# Designing a minibinder for a YciI family protein

The target is a YciI family protein from Burkholderiaceae.

Target sequence: MEKKYFIFRGIDYAGSKWMREQLLPEHRIYVRKSGAVKMVHGGPLYDEAEEAIGSCLILEADSSADVGKWLSAEPFFHAGLFAITSVDCWGWTYGR

Starting binder: VEDFEFDPEEFERKANRVLRRLLRRARRSKRASPEELRQLEKLARIRRRHRRSLIRLLERLMR

Modelled complex:
Amino acid sequence: MEKKYFIFRGIDYAGSKWMREQLLPEHRIYVRKSGAVKMVHGGPLYDEAEEAIGSCLILEADSSADVGKWLSAEPFFHAGLFAITSVDCWGWTYGR
Amino acid sequence: VEDFEFDPEEFERKANRVLRRLLRRARRSKRASPEELRQLEKLARIRRRHRRSLIRLLERLMR
């Protein structure tokens, strides 16, 4: 079956820099795990002052259900770090 | 076979355990600003409504 790609975008609650920093080690471990979902690209989003304010991840999976399961246990998402979230099915056309 | 069934209440319980741990750490560390501590205290109080958008997204993805 052909793999699908999903783009996750999350924007932190204001005043959550310390919280993000505390969760970051667990997040790094989680996103490197092999499984039904593979994070193929990822990193923080920055504001104009170069402060981390969110995350953007590109996820490879068979279905959106796999992505939902993965997100439900992902340390940033699970802890409720994000005020705004979205997931879109994404076409990886360039840079493969 | 699909054995996984999303349980919003278990999601909330696990999230609260993490947040209480972080809150205790923030109170000890003194590196969290007053604003950051207040935000974390708000998140640590369990109200399904505060995580409603997260739960709704998960339910949509796993429908």
């Amino acid at each position: 079956m052909e793999k699908k790609y999903f783009i996750f975008r999350g924007i932190d609650y204001a005043g959550s820099k310390w919280m993000r920093e505390q969760l970051l080690p667990e997040h790094r471990i989680y996103v490197r795990k092999s499984g039904a979902v593979k994070m193929v690209h990822g990193g923080p989003l920055y504001d104009e002052a170069e402060e981390a304010i969110g995350s953007c991840l590109i996820l490879e999976a068979d279905s959106s259900a796999d992505v939902g399961k993965w997100l439900s246990a992902e340390p940033f998402f699970h802890a409720g770090l994000f005020a705004i979230t979205s997931v879109d099915c994404w076409g990886w056309t360039y840079g493969r | 076979v699909e054995d996984f069934e999303f349980d919003p209440e278990e999601f909330e319980r696990k999230a609260n355990r993490v947040l209480r741990r972080l809150l205790r750490r923030a109170r000890r560390s003194k590196r969290a600003s007053p604003e950051e501590l207040r935000q974390l205290e708000k998140l640590a109080r369990i109200r399904r409504r505060h995580r409603r958008s997260l739960i709704r997204l998960l339910e949509r993805l796993m429908r």

All structures and binding outcomes here are computed predictions rather than measurements.

## 1. K14R and A15P

What do K14R and A15P do in the binder's first helix?

Prediction: The mutant ranks far below the reference, here the starting design. Binder Lys14 and Ala15 both touch target His78, with Ala15 also hydrogen-bonding through its backbone. The mutant cannot be placed reliably, so its contacts are unknown, though proline may disrupt the helix.

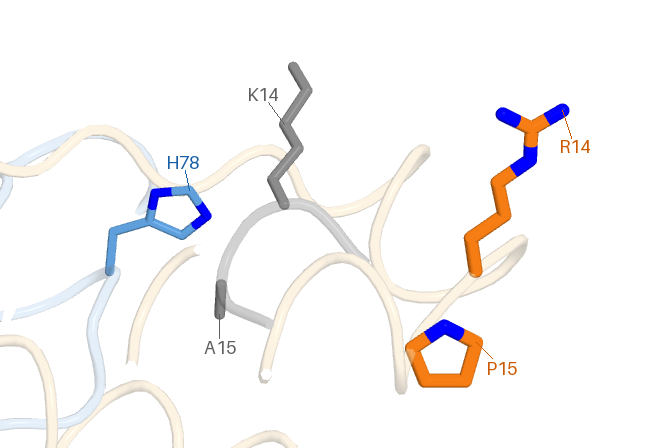
A15P and K14R overlaid on the earlier pose near His78, with old side chains gray, new ones orange and target residues blue. These views use one predicted model apiece and draw its polar contacts as dashes; a bond that most other predictions lack is treated as absent in the text.

## 2. R25K and E36V

How do R25K and E36V fare, one in each helix?

Prediction: The calculation disfavors them. Binder Lys25 still touches target Trp18 and hydrogen-bonds to Gln22, but no longer lies against Gln22. Binder Val36 lacks glutamate's carboxylate, losing the hydrogen bond to target Trp18's backbone and the contact with Gly15.

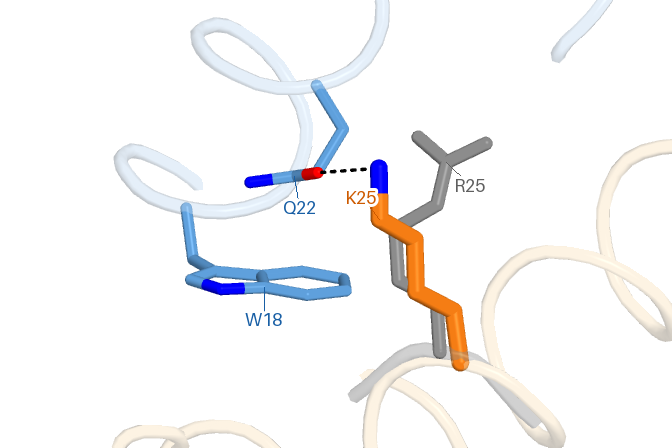
R25K with target Trp18 and Gln22.

## 3. F11R and R25D

What follows from F11R and R25D in the first helix?

Prediction: The mutant ranks much lower. Binder Phe11 rests against target Ser72, Phe77 and His78, which arginine only grazes, suggesting that this patch suits an aromatic ring. The short binder Asp25 loses target Gln22 and scarcely reaches Trp18.

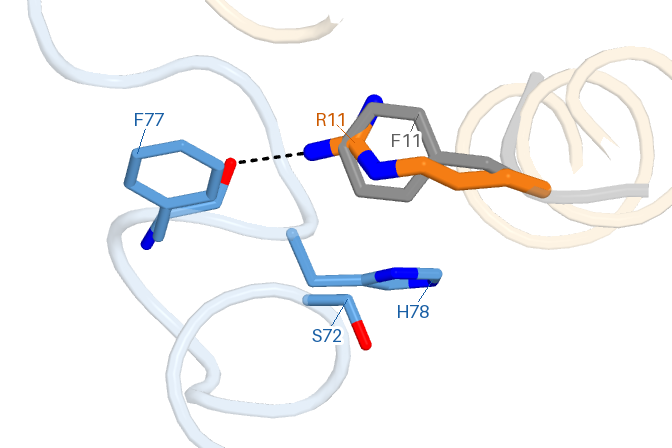
F11R with target Ser72, Phe77 and His78.

## 4. L57V and L61Q

Do L57V and L61Q suit the end of the second helix?

Prediction: They are strongly disfavored. Binder Val57 keeps target Phe77 but falls short of Val87. Binder Gln61 retains leucine's contacts, yet puts a polar amide beside target Val87. Both may weaken a hydrophobic patch.

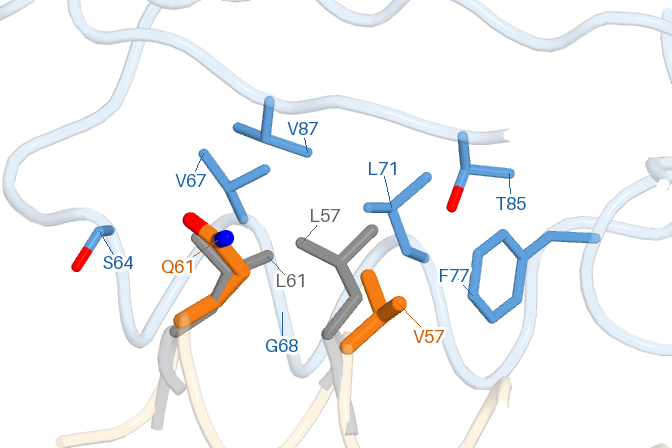
L61Q and L57V with target residues including Ser64, Phe77 and Val87.

## 5. K14H and L54W

What happens when K14H and L54W introduce rings?

Prediction: The ranking falls. Binder His14 still touches target His78. Binder Trp54 keeps target Phe77, trades Thr85 for Tyr13 and Gly80, and hydrogen-bonds to Phe82's backbone. Binder Ala15, however, loses its bond to target His78, so the added bulk may shift the fit.

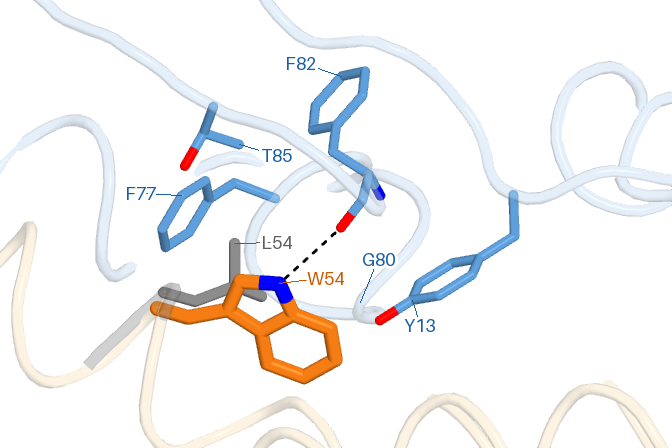
L54W with target Tyr13, Phe77, Gly80, Phe82 and Thr85.

## 6. L22W and E36D

How does the enlargement L22W combine with the shortening E36D?

Prediction: The calculation strongly disfavors the pair. Binder Trp22 loses target Met19, and nearby binder Arg25 lets go of target Trp18 and Gln22, perhaps through crowding. Binder Asp36 touches target Trp18 without glutamate's hydrogen bond.

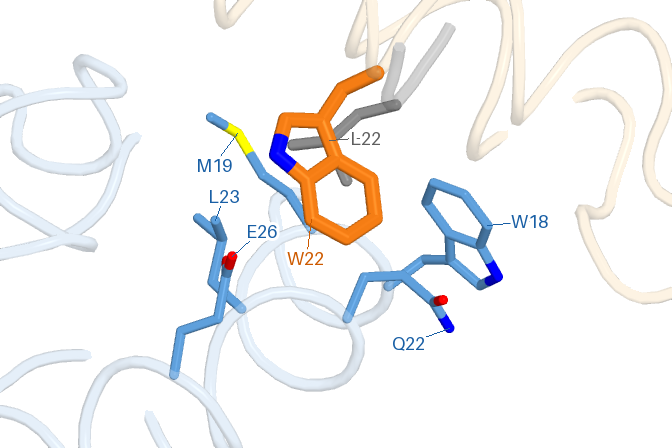
L22W with target Trp18, Met19, Gln22, Leu23 and Glu26.

## 7. F4D and Q39D

What do the aspartates of F4D and Q39D bring?

Prediction: The mutant ranks lower. In the binder's opening loop, Phe4 lies against target Lys69, which Asp4 hardly reaches despite its opposite charge. Binder Asp39 gives up target Tyr13 and only brushes Gly15.

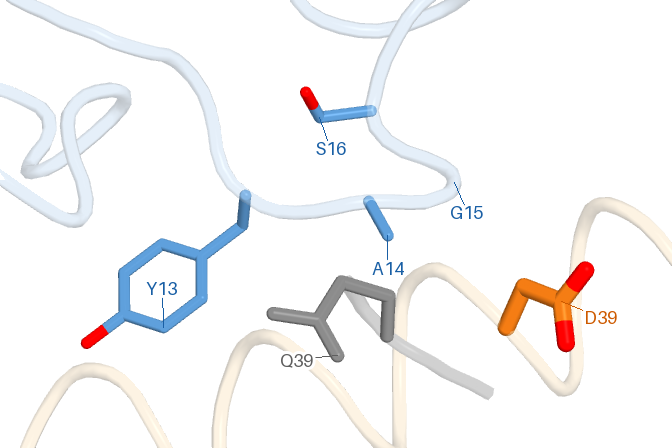
Q39D with target Tyr13, Ala14, Gly15 and Ser16.

## 8. S29K and E35D

Do S29K and E35D, around the turn between the helices, matter?

Prediction: The mutant is disfavored. Binder Ser29 and Glu35 only skim target Trp18 and Gly15, respectively, and neither replacement holds a lasting contact. Such marginal losses do not explain the drop.

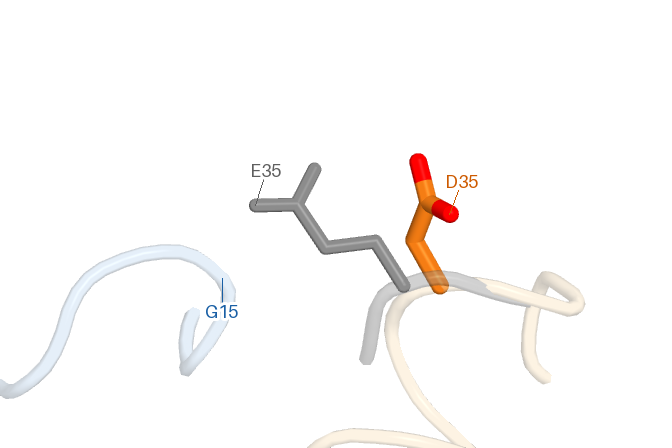
E35D with target Gly15.

## 9. A26W and E36L

What comes of the larger hydrophobic surfaces of A26W and E36L?

Prediction: The ranking drops sharply. Binder Trp26 touches target Trp18, as alanine does, but binder Arg25 and Ala32 lose that ring and Leu36 leaves the interface. The bulkier residue may displace its neighbors.

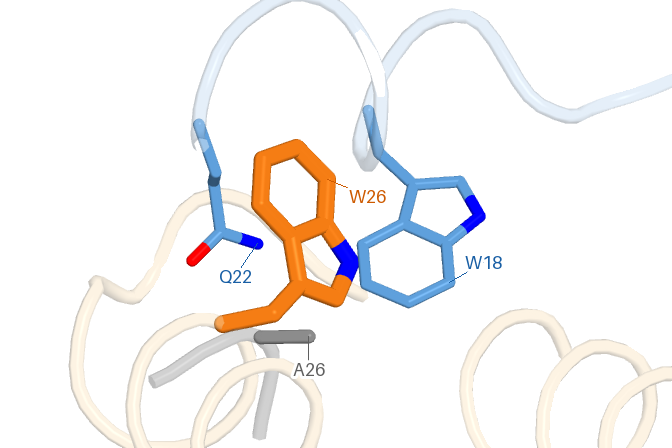
A26W with target Trp18 and Gln22.

## 10. V18I and L61S

How do V18I and L61S, one in each helix, compare with the reference?

Prediction: They rank far lower. Binder Ile18 gains firmer contact with target His78 and Ala79, while binder Ala15 loses His78. Binder Ser61 keeps its backbone hydrogen bonds but sheds leucine's packing against target Ser64, Gly68 and Val87, suggesting that the side chain matters.

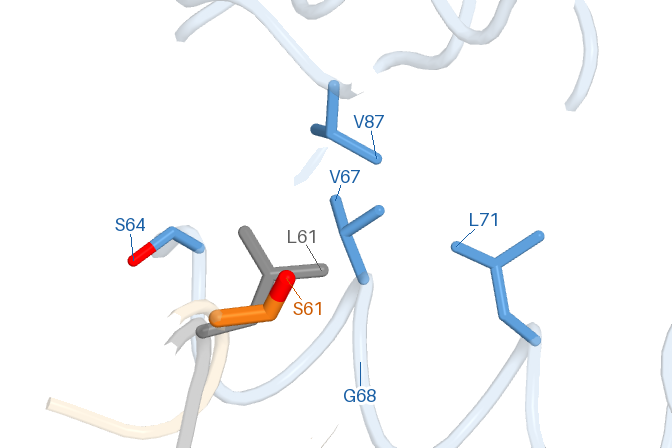
L61S with target residues including Ser64, Gly68 and Val87.

## 11. F11H and A15I

What do F11H and A15I change along the first helix?

Prediction: The mutant is heavily disfavored. The smaller, more polar binder His11 retains only target Phe77. Binder Ile15 moves from target His78 to Ala79 and Gly80. Losing hold of His78 may be the shared cost.

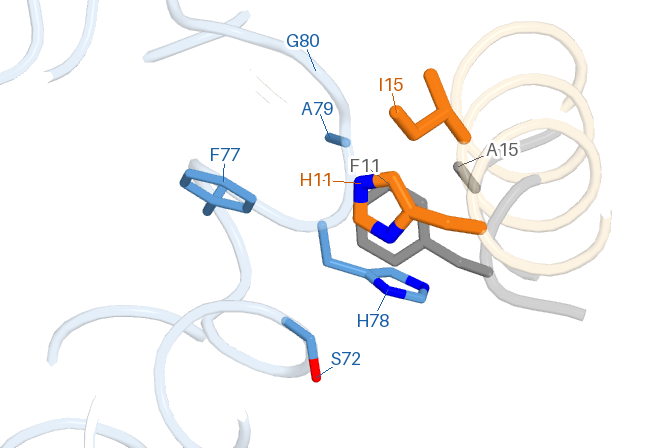
F11H and A15I with target Ser72, Phe77, His78, Ala79 and Gly80.

## 12. F4I and L57F

What results from exchanging hydrophobic residues through F4I and L57F?

Prediction: The mutant ranks higher and becomes the reference, carrying both substitutions forward. Binder Ile4 keeps target Lys69, and binder Phe6 gains target Ser72. Binder Phe57 adds target Thr85 and Ser86 to Phe77 and Val87. A broad ring plausibly covers this strand better, though neither substitution is tested alone.

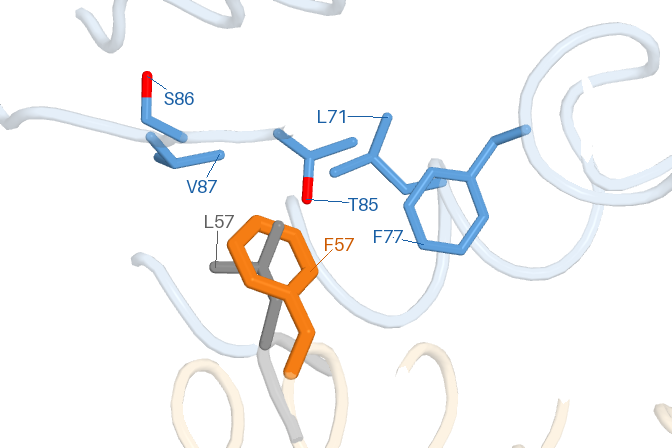
L57F with target Leu71, Phe77, Thr85, Ser86 and Val87.

## 13. Q39N and H50R

How do Q39N and H50R in the second helix fare?

Prediction: The calculation favors this mutant, and both substitutions enter the reference. Binder Asn39 keeps target Gly15 but loses Tyr13, while binder Arg50 gives up histidine's hydrogen bond to Tyr13 and contact with Gly80. The gain may arise elsewhere: binder Arg31's backbone bonds to target Trp18, and binder Leu43 and Ile46 reach target Ser16 and Tyr13, respectively.

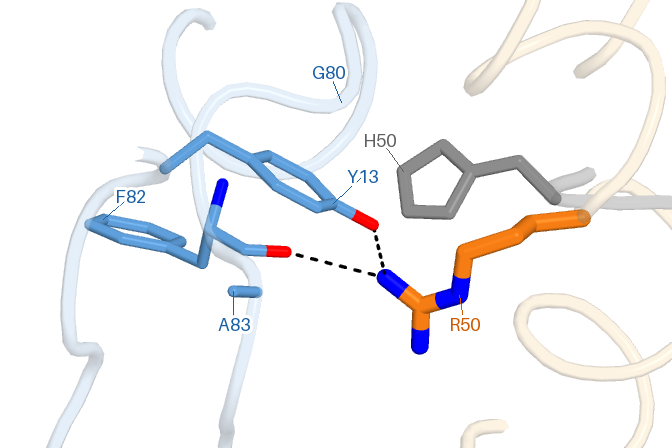
H50R with target Tyr13, Gly80, Phe82 and Ala83.

## 14. A15S and L22V

What do A15S and L22V do on the first helix?

Prediction: The mutant ranks lower. Binder Ser15 replaces packing against target His78 with a hydrogen bond to its backbone. The shorter binder Val22 shifts from target Gln22 and Leu23 to Trp18 and Met19, and binder Arg25 loses its bond to target Gln22.

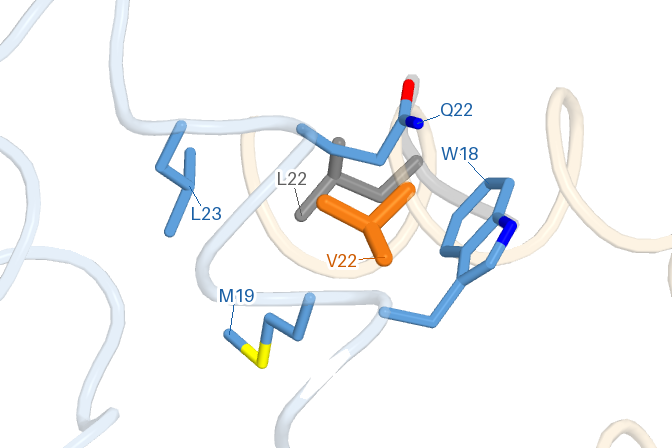
L22V with target Trp18, Met19, Gln22 and Leu23.

## 15. K14S and R50N

What happens when K14S and R50N remove positive charges?

Prediction: The mutant is strongly disfavored. Binder Ser14 and Asn50 hydrogen-bond to target His78 and Tyr13, respectively. Meanwhile, binder Arg31 and Arg47 lose their bonds to target Trp18 and His78, which may outweigh those gains.

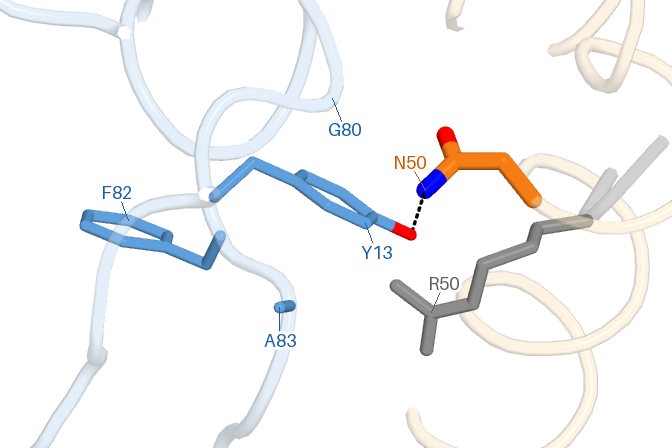
R50N with target Tyr13, Gly80, Phe82 and Ala83.

## 16. K14S and L43I

How does K14S fare alongside L43I?

Prediction: The ranking is essentially unchanged, and the reference stays. Binder Ser14 again hydrogen-bonds to target His78, and binder Ile43 preserves leucine's contacts with target Tyr13, Ser16 and Met19. This points to R50N as the likelier cause of the previous drop.

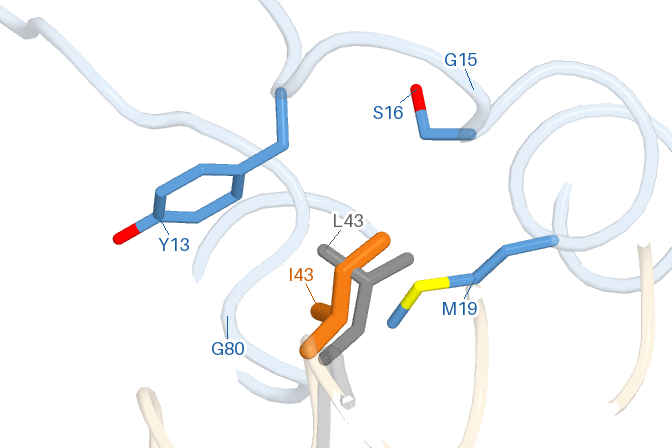
L43I with target Tyr13, Gly15, Ser16, Met19 and Gly80.

## 17. R31D and M62I

What follows from R31D in the connecting loop and M62I near the binder's end?

Prediction: The calculation disfavors the mutant. Binder Asp31 loses the backbone hydrogen bond to target Trp18, perhaps because the charge reversal shifts the loop. Binder Ile62 keeps methionine's contacts with target Ala65, Gly68 and Lys69.

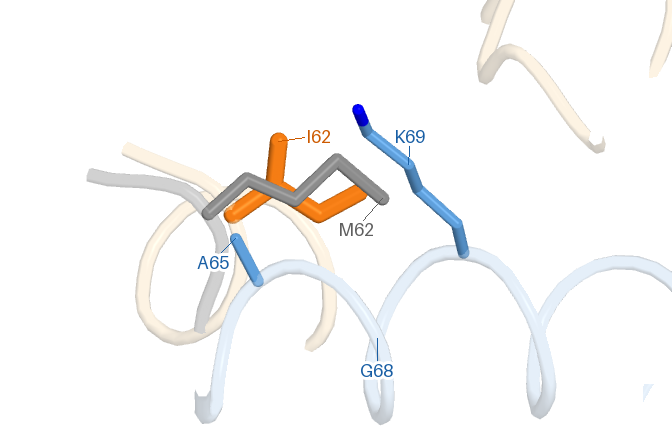
M62I with target Ala65, Gly68 and Lys69.

## 18. A15S and M62I

What happens when A15S and M62I meet?

Prediction: The mutant ranks much lower. Binder Ser15 again trades packing against target His78 for a hydrogen bond, and binder Ile62 now misses target Ala65. Each substitution appears only in disfavored mutants, but their shares cannot be separated.

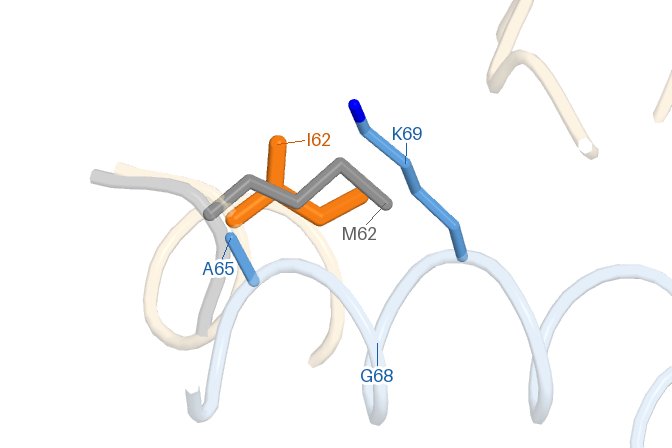
M62I with target Ala65, Gly68 and Lys69.

## 19. L40F and M62F

How do the rings of L40F and M62F suit the second helix?

Prediction: They are heavily disfavored. Binder Phe40 retains target Trp18 and Met19, and binder Phe62 retains target Ala65, Gly68 and Lys69. However, binder Arg31, Ala32 and Glu36 all lose target Trp18, suggesting crowding around that ring.

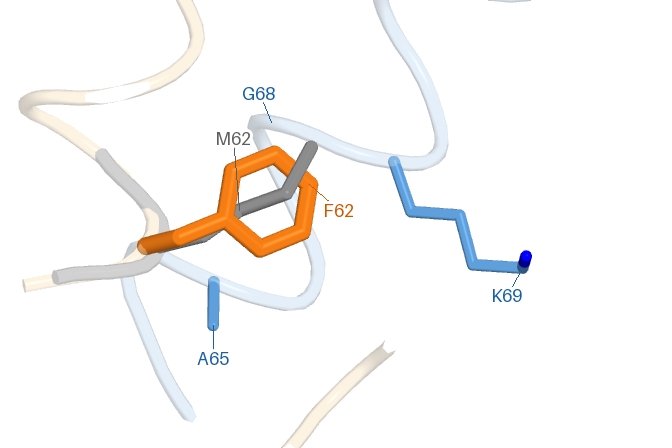
M62F with target Ala65, Gly68 and Lys69.

## What the predictions favor

The best design carries F4I, Q39N, H50R and L57F. It ranks far above the start, and its predicted interface is confident.

Final binder: VEDIEFDPEEFERKANRVLRRLLRRARRSKRASPEELRNLEKLARIRRRRRRSLIRFLERLMR

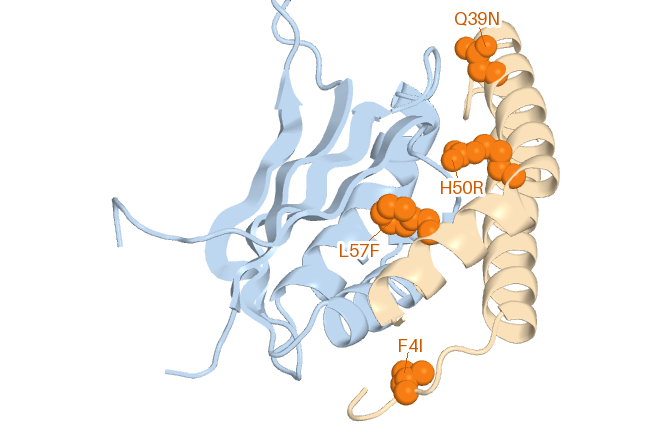
The final complex, with the target pale blue, the binder pale orange and side chains that differ from the start as orange spheres.

Since substitutions come in pairs, preferences at single positions are inferences. Around target Phe77, the predictions favor hydrophobic coverage: phenylalanine at binder positions 11 and 57, and leucine at 58. Binder Leu61 and the flexible Met62 cover the target helix around Gly68, while the small Ala15 fits against target His78.

Around target Trp18 and Met19, they favor modest side chains, namely binder Ala26, Leu22 and Leu40, with leucine or isoleucine at 43. Binder Arg25 hydrogen-bonds to target Gln22, binder Arg31 and Glu36 flank target Trp18, and arginine appears preferable to asparagine at binder position 50.

The changes to avoid are bulky rings at binder positions 22, 26 and 40, polar replacements at 11 and 61, and shortening at 57. An added hydrogen bond is no guarantee of a higher rank, especially when existing contacts are lost.